Nanobody Design Against a STAS/SEC14 Domain-Containing Protein

The starting design is this nanobody: QVQLQESGGGLVQAGGSLRLSCAASGRTSSLVVMGWFRQAPGKEREFVAAVILIIGKTYYADSVKGRFTISRDNAKNTVFLQMNSLKPEDTAVYYCAGIEEGDKGFDNQENYYWGKGTQVTVSS

Its target is a STAS/SEC14 domain-containing protein: MNNENPRIEWSQISGKECLRFIFGERLTVKEAEVAISEWRKAFQSRIDKSIILIWDCNKMKGYDSDARVKWTEALKEMKSQIDSIWLISESQIIRMGASVMGFFTSLEIKAISSEAEIAV

Numbering is sequential along each chain, not by an antibody scheme. The binder rests against a largely hydrophobic helical surface. Its V33, A50, I52 and Y59 gather around target M96, its framework F37 and F47 meet target I93, and CDR3 reaches toward target Y63 and S65. All structures and binding effects here are computed, not measured.

Each trial modifies the template, the best design so far. Replacements always refer to the binder.

In trial 1, the binder with I54V and Y59R in CDR2 and E101S in CDR3 is predicted to underperform the template by far. Originally, I54 touches target F103, E101 touches target F104, and Y59 lies against target M96 while hydrogen-bonding to target S99. Losing that dual-purpose tyrosine may be costly, but the variant has no reliable pose and the replacements cannot be separated.

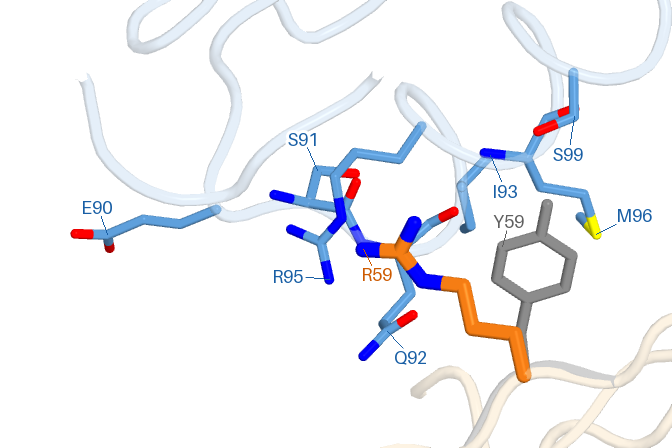
Y59R near target M96 and S99, with the variant overlaid on the template's pose (old side chain gray, new orange, target blue). Dashes in these pictures mark polar contacts in a single prediction; a bond that most other predictions lack is treated as absent in the text.

Trial 2 makes I54T, and the binder is predicted to hold the target about as tightly as the template. Threonine keeps the contact with target F103, suggesting that a smaller, more polar branched residue suffices. The template stays.

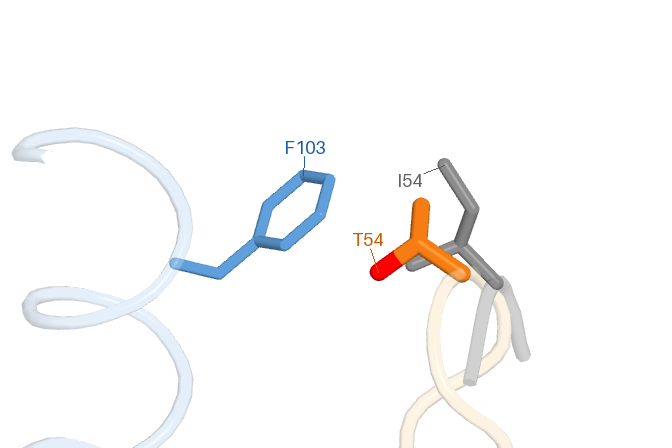
I54T beside target F103.

In trial 3, the predicted verdict on I54V with the CDR3 replacements K104H and G105N is essentially unchanged binding. Valine still meets target F103. Histidine rests against target S65 without the lysine's backbone hydrogen bond, and N105 only grazes target Y63 and R68. None is kept.

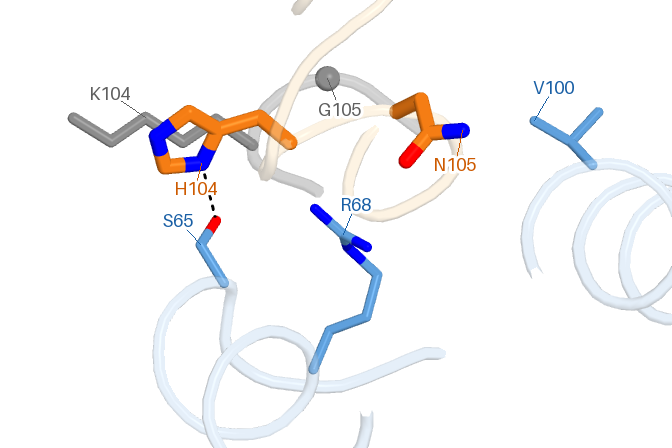
K104H and G105N near target S65, R68 and V100.

In trial 4, the binder with Y59W, D107W and N108Q is predicted to underperform the template. These replacements alter Y59's hydrogen-bonding ring, D107 against target Y63, and N108, which hydrogen-bonds to target R26. The tryptophans may be too bulky, but an uncertain pose leaves the cause open.

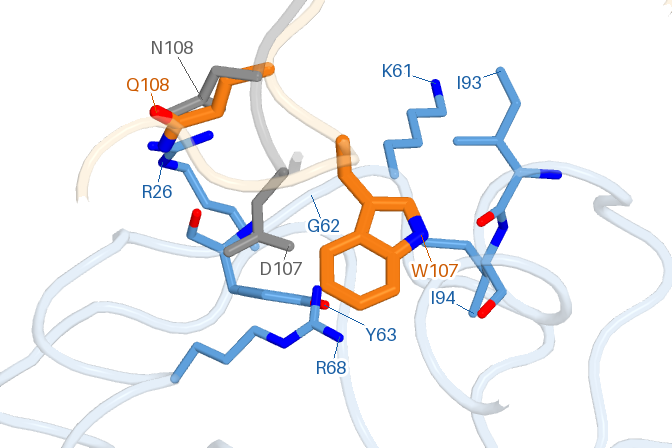
D107W and N108Q near target R26 and Y63, with the variant overlaid on the template's pose.

Trial 5 makes Q109N in CDR3, and the binder is predicted to hold the target more loosely. The glutamine only brushes target I93, and the variant cannot be placed reliably, so the contacts do not explain the loss.

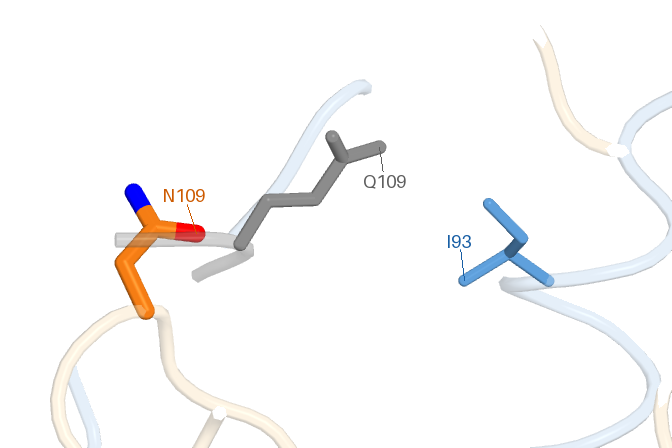
Q109N near target I93, with the variant overlaid on the template's pose.

In trial 6, the predicted verdict on I54D, K57S and D107G is reduced binding. In the template, I54 meets target F103, K57 skims target S99, and D107 leans on target Y63. A charge may suit the phenylalanine poorly, and glycine may loosen CDR3, but no dependable pose supports either guess.

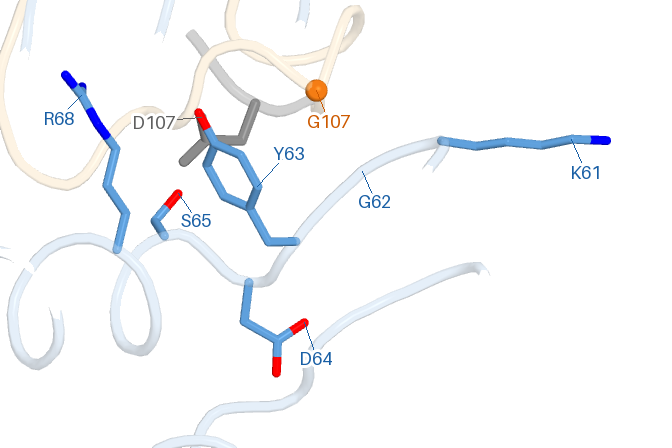
D107G near target G62 and Y63.

In trial 7, the binder with I54V, K104F and G105N is predicted to outbind the template by a wide margin. V54 stays on target F103. Position 104 trades its backbone hydrogen bond to target S65 for one to target Y63, and its new ring nestles against target R68, M96, G97 and V100. N105, formerly a glycine grazing target S65, meets target G62 and hydrogen-bonds to the Y63 backbone. Binder F106 shifts from target M96 and G97 to I93 and forms a backbone hydrogen bond with target K61.

This variant differs from trial 3 only in having phenylalanine rather than histidine at 104, so that residue is decisive in this background, probably by covering the hydrophobic helix face. All three replacements enter the template.

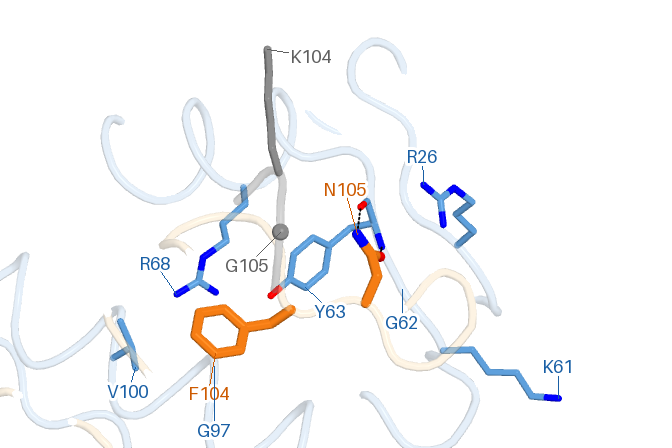
K104F and G105N near target Y63, G97 and V100, with the old binder overlaid on the new pose.

Trial 8 makes F106Q, and the binder is predicted to hold the target more tightly. Glutamine keeps the packing and backbone bond with target K61, and exchanges contact with target I93 for a hydrogen bond to target S91. With binder F104 covering the helix, position 106 apparently occupies a polar edge that suits an amide. Q106 is carried forward.

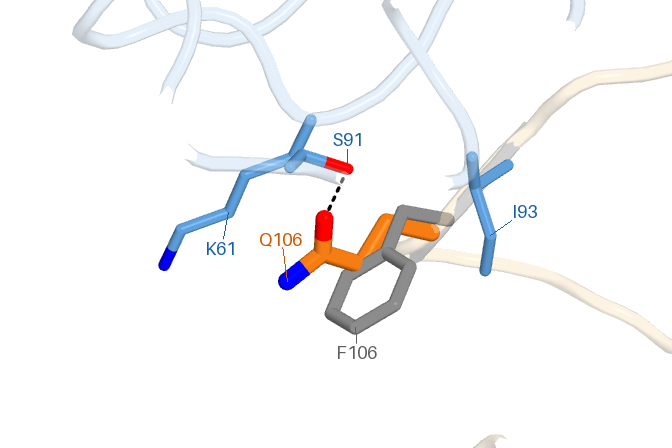
F106Q among target K61, S91 and I93.

In trial 9, the predicted verdict on F104Y is greatly reduced binding. Tyrosine still touches target G97 and V100 but loses target R68 and M96. The added hydroxyl probably fits poorly in this snug, largely nonpolar site.

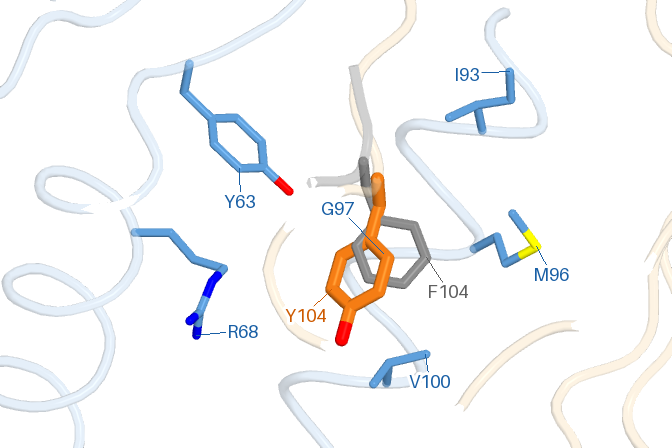
F104Y near target R68, M96, G97 and V100.

In trial 10, the binder with F104W is predicted to fall far short of the template. Tryptophan retains target M96, G97 and V100 and packs against Y63, but loses R68, while binder D107 loses a backbone hydrogen bond with target K61. The larger ring may displace the loop. Together with histidine and tyrosine, it suggests that aromatic character alone is insufficient.

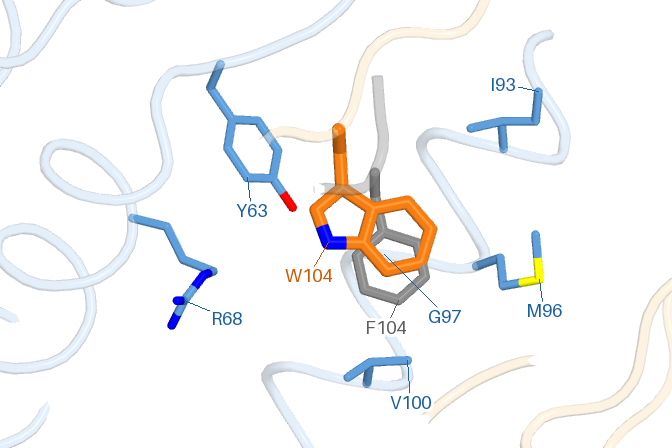
F104W near target Y63, M96, G97 and V100.

Trial 11 makes G102R in CDR3, and the binder is predicted to hold the target more tightly. Glycine offers only a backbone hydrogen bond to target S65, whereas arginine lies along target S65 and V69 and forms a salt bridge with D66. Binder E101 swaps its salt bridge with target R68 for a backbone hydrogen bond, and binder F104 regains its backbone bond to target Y63. Added packing, charge pairing or both may contribute. R102 joins the template.

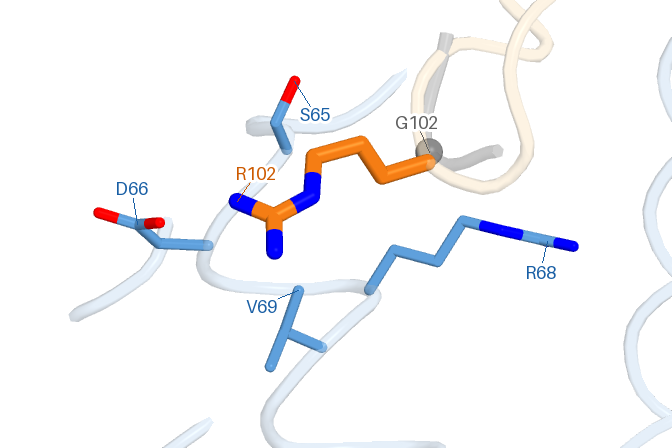
G102R beside target S65, D66 and V69.

In trial 12, the predicted verdict on R102G, F104K and Q106F is greatly reduced binding. These reversions remove the side chains that meet target D66, the M96 to V100 surface, and S91. No trustworthy pose emerges. The sequence is that of trial 7 with lysine at 104, which again suggests that the arrangement depends on phenylalanine there.

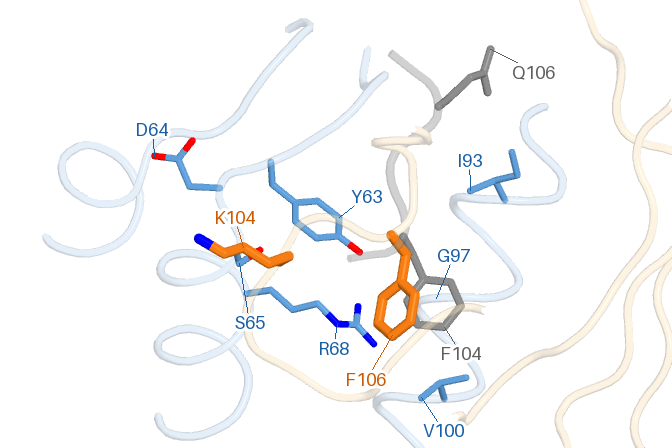
F104K and Q106F near target Y63, I93 and V100, with the variant overlaid on the template's pose.

In trial 13, the binder with R102Y is predicted to roughly match the template. Tyrosine gives up the salt bridge to target D66, but packs against target R68 and V69 and makes a backbone hydrogen bond to S65. Charge therefore seems dispensable, and reaching V69 may be the shared advantage over glycine. R102 stays.

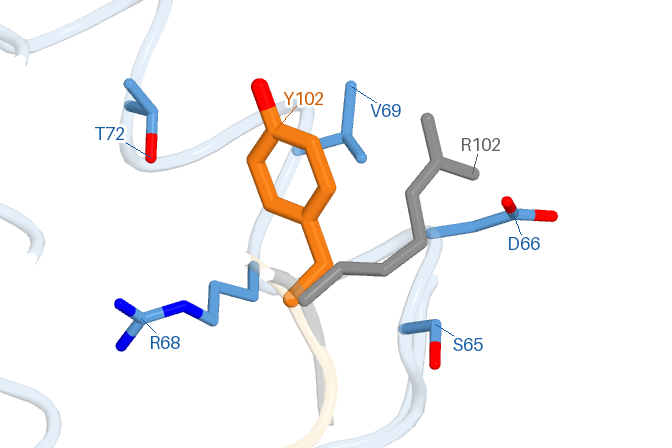
R102Y near target D66, R68 and V69.

Trial 14 makes K57R in CDR2, and the binder is predicted to hold the target much as the template does. Arginine turns a glancing contact with target S99 into a hydrogen bond, which perhaps gains little over bonding to water. K57 stays.

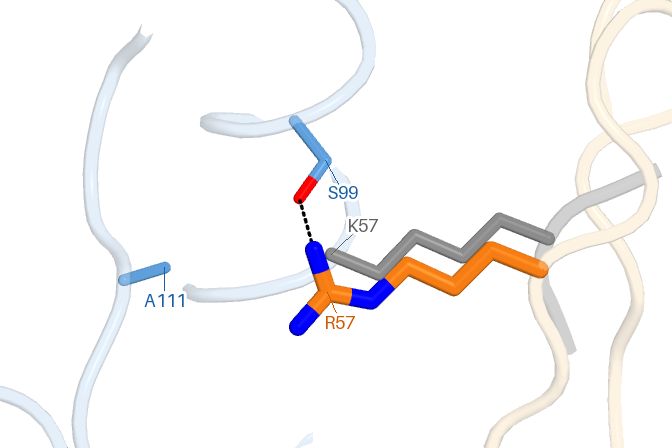
K57R near target S99.

In trial 15, the predicted verdict on N105F is greatly reduced binding. The ring lies against target Y63 and S65, and binder E101 recovers its salt bridge with target R68. However, the asparagine's contact with target G62 and its hydrogen bond to the Y63 backbone disappear. This target loop seems to need a compact polar partner more than extra hydrophobic surface.

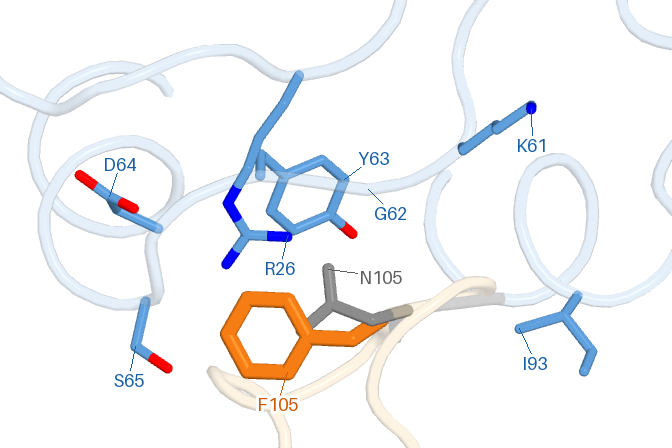
N105F near target G62, Y63 and S65.

The best design is the template from trial 11, carrying I54V, G102R, K104F, G105N and F106Q. It has a confidently modelled interface and is predicted to bind far better than the start.

Its sequence is: QVQLQESGGGLVQAGGSLRLSCAASGRTSSLVVMGWFRQAPGKEREFVAAVILVIGKTYYADSVKGRFTISRDNAKNTVFLQMNSLKPEDTAVYYCAGIEERDFNQDNQENYYWGKGTQVTVSS

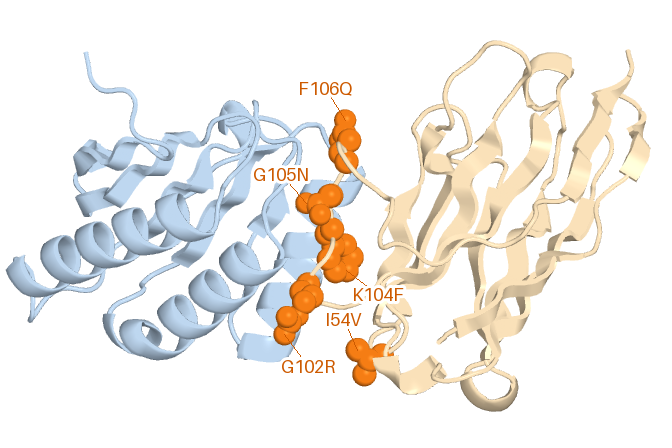
The final complex, with the target pale blue, the binder pale orange and the changed side chains as orange spheres.

For this target, the predictions favor a hydrophobic center with polar edges. Binder position 104 wants phenylalanine against target M96, G97 and V100. Asparagine at 105 and glutamine at 106 supply hydrogen bonds to the target's Y63 backbone and S91, while 102 suits a large side chain, arginine or tyrosine, that reaches target V69. The original binder residues around target M96, including Y59, persist, although their individual importance is untested. Position 54 tolerates valine or threonine, and 57 accepts lysine or arginine. The predictions argue against histidine, lysine, tyrosine or tryptophan at 104, phenylalanine at 105 and, in the starting design, shortening Q109 to asparagine.